Side-chain changes in a nanobody against a HicB family antitoxin

The surface covered by the nanobody had two parts: a group of strands presenting valines, a tryptophan and a glutamate, and a neighboring helical region bearing aromatic side chains. It belonged to a HicB family antitoxin from a type II toxin-antitoxin system of Chloroflexota. All structures and binding effects described here were predicted by computation, and none was measured experimentally.

Target sequence: MSDSITLKAETRLVDGVYWSGLSDLGLESSGDSLDMVHEELVHVVRSWIEFQDTAGTLGYSLSVIGFLDVRDETEIHLEFLEDLA

Starting nanobody sequence: QVQLVESGGGLVQAGDSLRLSCAASGRTSSSGVMGWFRQALGKEREFVAVITWSGRNIYYTDSVKGRFTISRDNAKNTVYLQMNSLKPEDTAVYYCARLRFAGVDGADYDELADYWGQGTQVTVSS

Computed backbone of the complex, before any changes:
């Protein structure tokens, strides 16, 4: 039916700096505002996906964190977990 | 623009320690990933260590594990490389770099770097 996976990012405020990240993949961003840090993480994730796809390693890298059977048509969604103080 | 300035290099004897510093200036919203690389005479530049802004992800090349420690002070926009038990094979120009992301196994880390410092020479005599 639907062929998609969802990557779930955490967002935190650390000593006055916003941080957002996918720790299982080692992908993160930091910045002065919530909107900036989320937008930057989207760019970081897209860049990472393009890099892995070009190297032929995207399916493998996602399988390491538990997403199996990822194919070319699989949609990859980024979701921000809103648990901020 | 981001500028990266390394310092702390020098000439030491085998078994000595050195601490390299990399001060970053210029501010952008980014991954905040910083790394150290080195290039020995006649060799290709190689990855040494990388640290994410949060410090949650730290990776080392095998030859320096247990001897080198990467750390950072985000209030000072500075990344450090503590190099202990230095060996003659650690002799190289050490470069600081900012990377788009970390943790890419087998990748050519040079391709991930946006900005490079000027390099600082470390020479370890026997």

Residues were numbered sequentially along each chain, without an antibody scheme. Initially, the binder's CDR2 loop lay on the strands around target Trp19 and Glu28, while CDR3 gathered around target Phe51. Each step changed the template, meaning the best binder so far, and was compared with it.

Step 1, Ser30Thr + Arg56Phe, ranked better. In CDR2, Arg56 had formed a salt bridge with target Glu10 and a hydrogen bond with Ser23, but sat near the like charge of target Arg12. Phe56 kept the contact with target Trp19 and added Val14, suggesting that nonpolar packing and relief of repulsion outweighed the lost polar bonds. In CDR1, a backbone hydrogen bond to target Ser30 faded to a marginal contact. CDR3 also adjusted, losing contacts with target Ser47 and Leu27 while gaining others with Trp48, Phe51 and Gln52. Neither change was tested alone, and both entered the template.

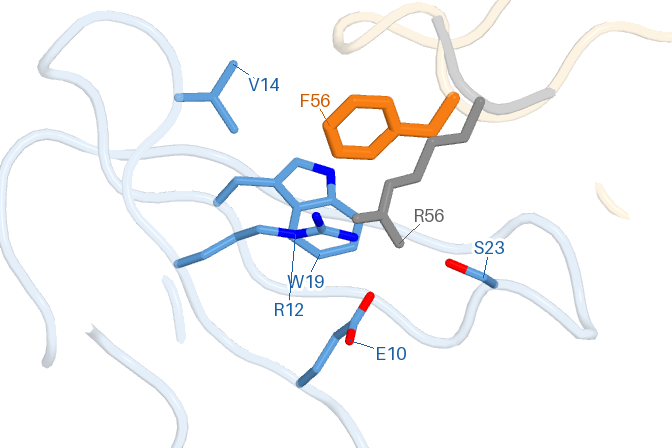
Arg56Phe near target Glu10, Arg12, Val14 and Trp19, with the old side chain gray, the new one orange and target residues blue. Only one of the repeated predictions is pictured each time, with dashes for its possible hydrogen bonds; the discussion ignores those that don't recur across predictions.

Step 2, Ser54Tyr + Gly103Ile, ranked far worse. Ser54 had hydrogen-bonded to target Glu28 through both backbone and side chain, and the Gly103 backbone had bonded to target Trp48 and Gln52. The variant could not be placed reliably, perhaps because these small residues left little room for bulky replacements.

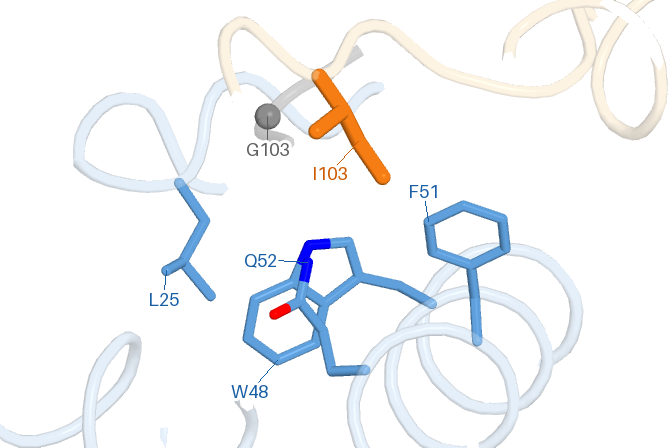
Gly103Ile beside target Leu25, Trp48, Phe51 and Gln52.

In step 3, Trp53Phe + Ser54Ala greatly reduced predicted binding. Trp53 had spread across target Val14, Val17, Trp19 and Ser30. No dependable structure emerged, but a smaller ring would cover less of this patch, and alanine lacks the hydroxyl that had engaged target Glu28.

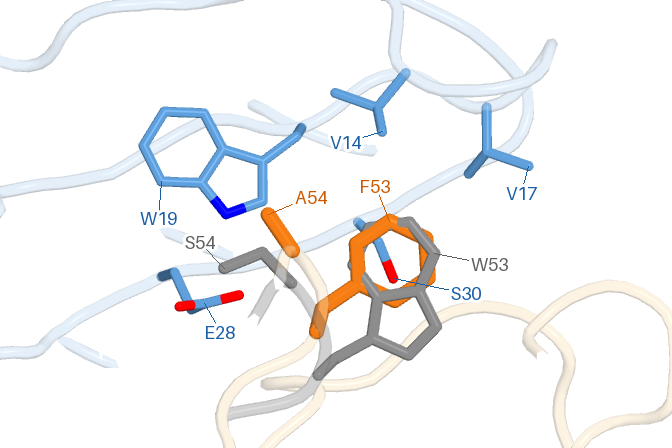
Trp53Phe + Ser54Ala with target Val14, Val17, Trp19 and Glu28.

Step 4, Phe101Trp + Val104Gln + Leu112Tyr, was predicted to stabilize the complex. Within CDR3, Trp101 retained the phenylalanine's packing against target Ser47, Trp48 and Phe51, reached Leu27, and hydrogen-bonded to Ser47 and the Val44 backbone. An indole offers both a broader face and an NH donor, which plausibly suited this partly polar site. Gln104 left target Phe51 for Leu25 and Ser61, bonding to the latter's backbone, while Tyr112 stayed on Phe51.

Binder Ala102 and Gly103 also formed backbone hydrogen bonds with target Gly26. In exchange, Gly103 released target Trp48 and Gln52, and binder Asn57 no longer rested on Gly26. All three changes were carried into the template, with their separate contributions unresolved.

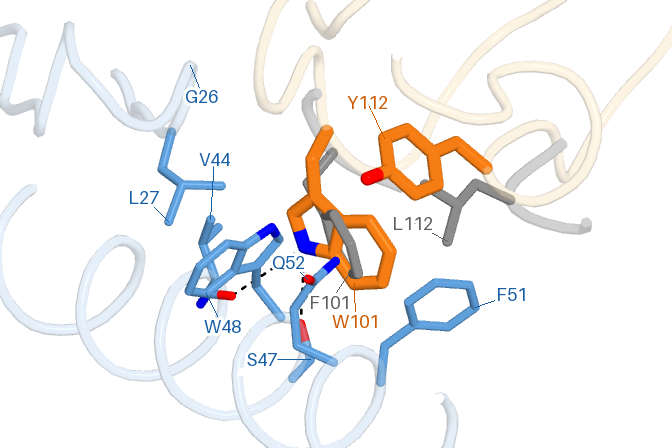
Phe101Trp + Leu112Tyr among target Leu27, Val44, Ser47, Trp48 and Phe51.

Step 5 introduced Trp53Leu + Trp101Phe + Gly103Ile, and predicted binding was much weaker. The changes shrank the tryptophans on both the strand and helical surfaces and put a branched residue where the loop met target Gly26. The binding geometry was uncertain. Since Phe101 had served in earlier templates, its return alone seemed an unlikely explanation.

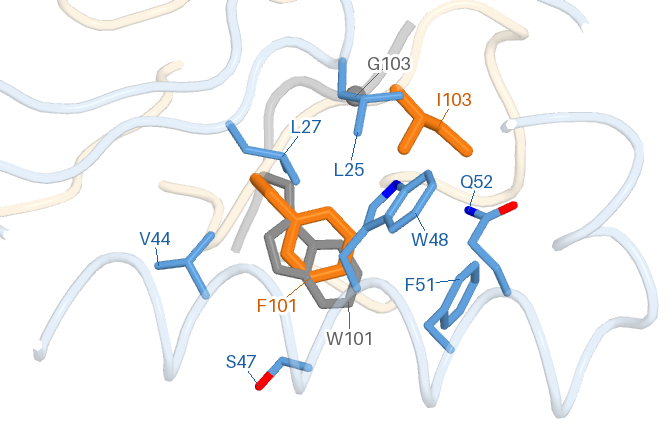
Trp101Phe + Gly103Ile near target Leu27, Ser47, Trp48 and Phe51.

Ser54Met + Phe56Tyr + Tyr112Phe, in step 6, ranked worse. Met54 lay against target Val14 and Trp19 but gave up the serine's bonds to Glu28. Tyr56 hydrogen-bonded to target Arg12, and Phe112 remained on target Phe51. Binder Trp101 also lost its hydrogen bonds, so the new contacts apparently did not repay the polar ones surrendered.

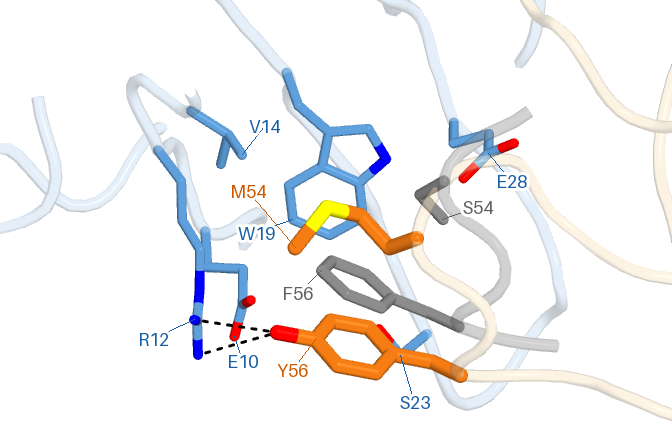
Phe56Tyr + Ser54Met with target Arg12, Val14, Trp19 and Glu28.

Step 7, Trp53Phe + Asn57Leu + Ala102Lys, was predicted to be highly damaging. Asn57 had bonded to the backbone of target Ser23, which a leucine side chain cannot do, and Ala102 had fitted closely against target Gly26. Lysine may have crowded that spot while Phe53 covered less of the strands, although no reliable model was available to show this.

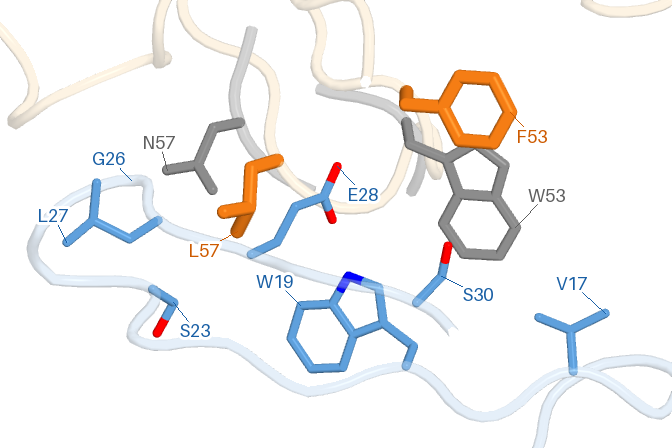
Trp53Phe + Asn57Leu beside target Trp19, Ser23, Gly26 and Glu28.

With Ser31Thr + Gly103Arg + Glu111Leu in step 8, the design ranked far worse. Ser31 had only grazed target Ser30, whereas Gly103 had bonded to target Gly26 and Glu111 had leaned on target Phe51. The variant's placement was unresolved. Glycine permits backbone conformations that arginine disfavors, so distortion of CDR3 was one possible cause.

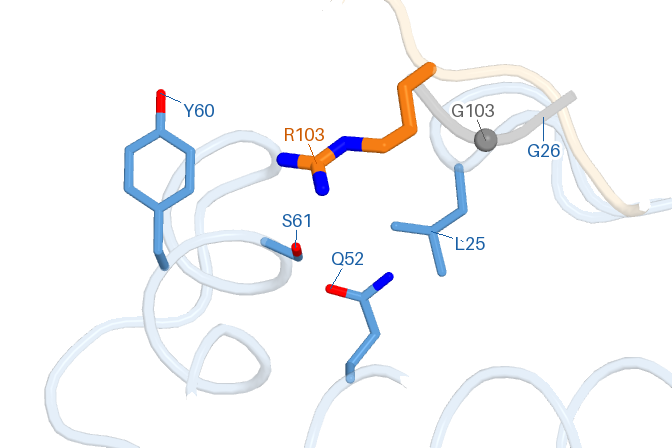
Gly103Arg near target Leu25, Gly26, Gln52 and Ser61.

Step 9, Thr52Ile + Phe56Asn + Tyr112Trp, was predicted to destabilize the complex severely. Thr52 had rested on target Glu28, Phe56 on target Val14 and Trp19, and Tyr112 on target Phe51. The new contacts could not be assigned, but a nonpolar group beside the glutamate and an amide on the hydrophobic patch may both have been poor matches.

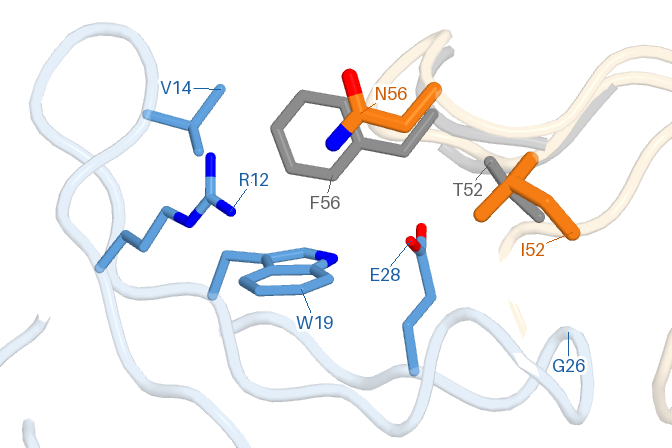
Phe56Asn + Thr52Ile laid onto the template's pose, with target Val14, Trp19 and Glu28.

In step 10, Thr52Ser + Glu111Ala + Tyr112Leu made predicted binding much weaker. Ser52 scarcely reached target Glu28, and Ala111 lost the contact with target Phe51, although Leu112 still met that ring. Binder Trp101 lost its bond to target Val44, and Ala102 its packing on target Gly26. Trimming these side chains together appeared to loosen contacts beyond the changed positions.

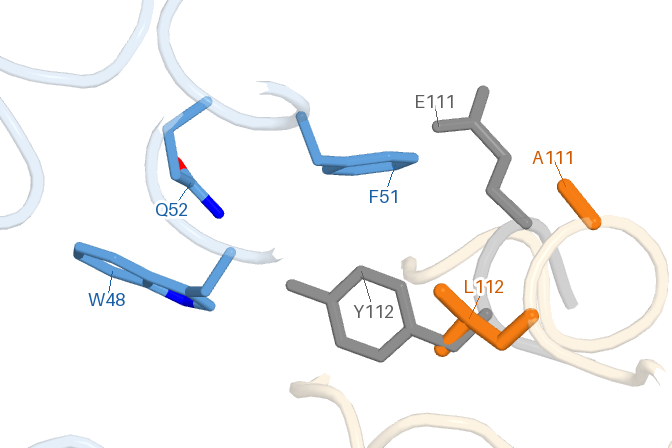
Tyr112Leu + Glu111Ala beside target Trp48, Phe51 and Gln52.

Step 11, Trp53Asp + Tyr59Lys + Ala102Ile, ranked far worse. Asp53 kept the backbone bond to target Glu28, but of the tryptophan's packing partners only Trp19 remained. Lys59 lacked even the tyrosine's faint contact with target Gly26. Ile102 still touched Gly26, yet the backbone bonds from binder positions 102 and 103 disappeared, as did the hydrogen bonds of Trp101. Gains elsewhere, including a bond from binder Thr52 to target Glu28, evidently fell short of compensating.

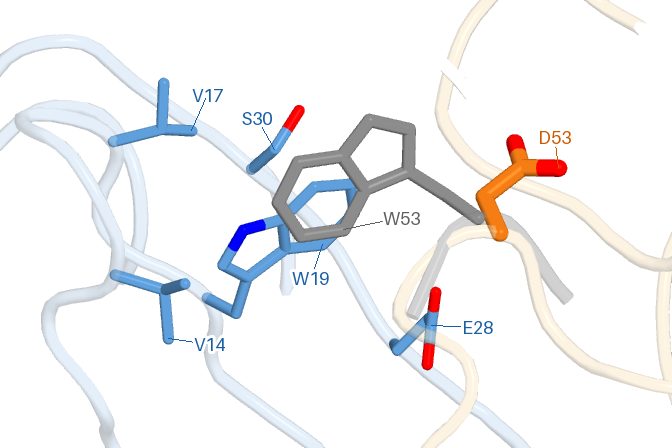
Trp53Asp with target Val14, Val17, Trp19 and Glu28.

Ser54Asn + Glu111Arg + Tyr112Leu followed in step 12 and sharply reduced predicted binding. Asn54 bonded to target Ser23 instead of Glu28, while Arg111 left target Phe51 and Leu112 only brushed it. The nanobody shifted, separating its Phe56 from target Trp19 and breaking the hydrogen bonds of its Trp101. This suggested that polarity alone at position 54 did not reproduce the serine's fit.

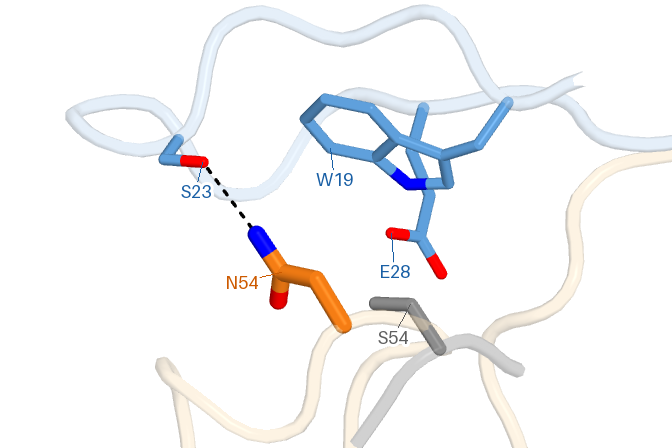
Ser54Asn near target Trp19, Ser23 and Glu28.

Step 13, Trp53Thr + Phe56Ile + Trp101Glu, was predicted to be very damaging. It removed the rings covering target Val14 and Trp19 and introduced a carboxylate where the indole had met target Leu27, Trp48 and Phe51. No well-defined complex resulted, consistent with lost hydrophobic packing in both loops.

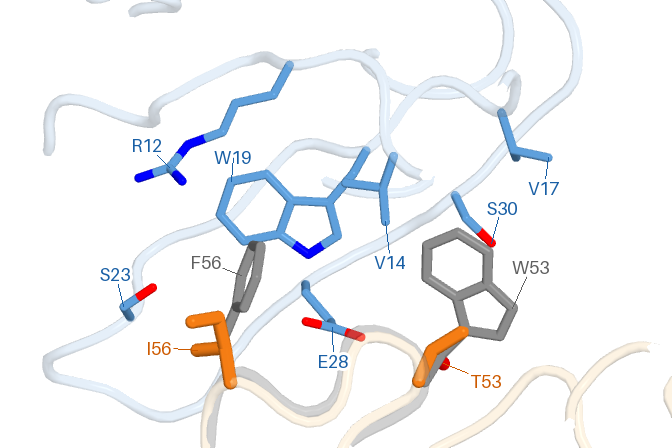
Trp53Thr + Phe56Ile laid onto the template's pose, with target Val14, Val17 and Trp19.

In step 14, Thr52Ile + Trp53Arg + Gly103Leu ranked far worse. Arginine replaced the indole over the target's valines with a flexible, charged chain, while isoleucine and leucine added bulk near target Glu28 and Gly26, respectively. Any of these could have interfered, and the model was too uncertain to distinguish them.

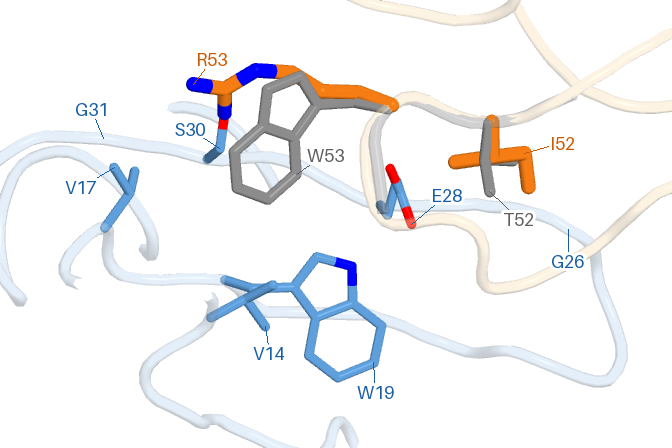
Trp53Arg + Thr52Ile laid onto the template's pose, with target Val17, Trp19 and Glu28.

After Asn57Gly + Tyr59Ile + Tyr112Phe in step 15, predicted binding was far weaker. Glycine removed the amide that had reached the backbone of target Ser23. However, Tyr59 had made little contact, and Phe112 had packed against target Phe51 in step 6. The variant had no trustworthy placement, and the former contacts did not readily explain so large a loss.

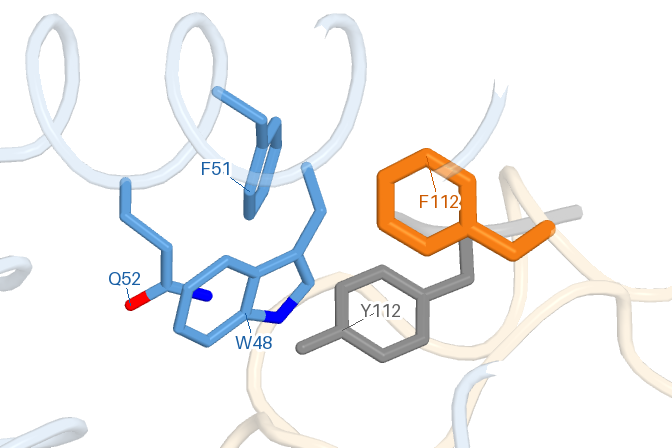
Tyr112Phe beside target Trp48, Phe51 and Gln52.

Step 16, Ser31Thr + Phe56Trp + Ala102Leu, was predicted to destabilize the complex greatly. Each change enlarged a side chain, near target Ser30, Trp19 and Gly26, respectively. The binding mode could not be established, though crowding at binder position 56 or 102 was plausible.

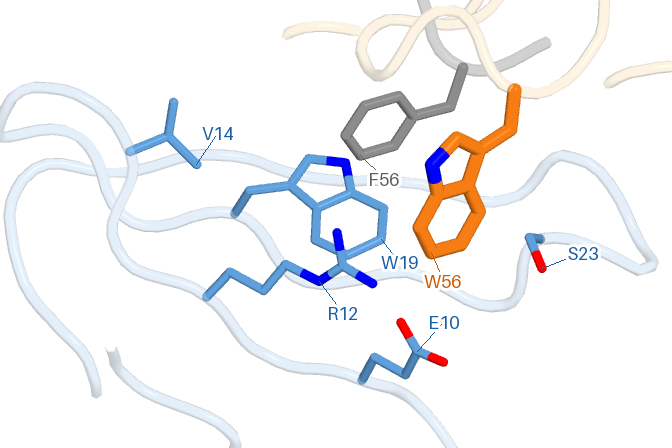
Phe56Trp near target Arg12, Val14, Trp19 and Ser23.

Step 17, Arg100Ile + Gly103Asn + Tyr112Pro, ranked far worse. Ile100 packed against target Val44 and Ser47, where arginine had made only slight contact with Ser47. However, Asn103 lost hold of target Gly26, and Pro112 of target Phe51. The nanobody moved, its Phe56 left target Trp19, and its Trp101 lost its hydrogen bonds. Removing a glycine and adding a proline may have reshaped CDR3.

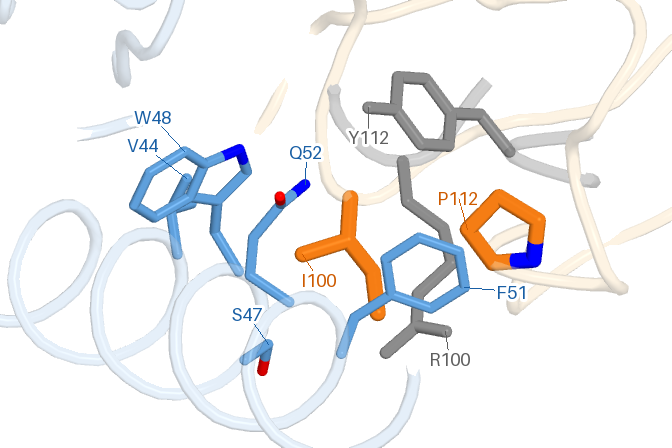
Arg100Ile + Tyr112Pro with target Val44, Ser47 and Phe51.

The best design overall was the template from step 4, carrying Ser30Thr + Arg56Phe + Phe101Trp + Val104Gln + Leu112Tyr. It ranked far better than the starting nanobody, and its interface was predicted with confidence.

Final nanobody sequence: QVQLVESGGGLVQAGDSLRLSCAASGRTSTSGVMGWFRQALGKEREFVAVITWSGFNIYYTDSVKGRFTISRDNAKNTVYLQMNSLKPEDTAVYYCARLRWAGQDGADYDEYADYWGQGTQVTVSS

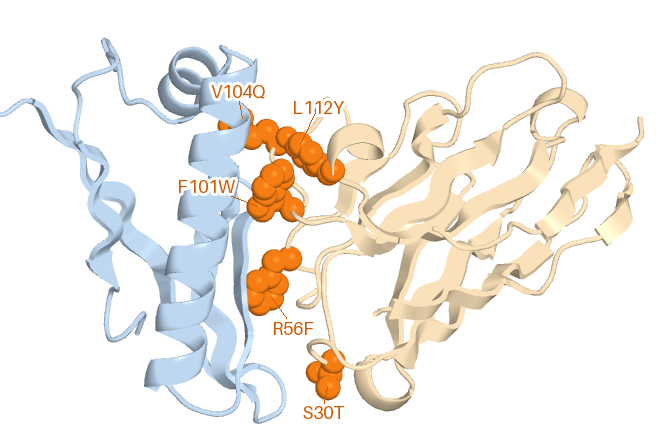
The final complex, with the target pale blue, the binder pale orange and side chains that differ from the start as orange spheres.

The predictions favored aromatic cover on both parts of this target. In CDR2, that meant Trp53 and Phe56 over target Val14 and Trp19, supported by small polar residues: Thr52 and Ser54 at target Glu28, and Asn57 at target Ser23. In CDR3, they favored Trp101 packing and hydrogen-bonding against the helix, Gln104 reaching target Ser61, and Glu111 and Tyr112 against target Phe51. Compact Ala102 and Gly103 appeared to let the loop's backbone pair with target Gly26.

The predictions argued against replacing binder Trp53, enlarging positions 54, 102 or 103, or giving up the template's contacts with target Phe51. Because these changes were always tested alongside others, the cautions rested on recurring patterns rather than isolated effects.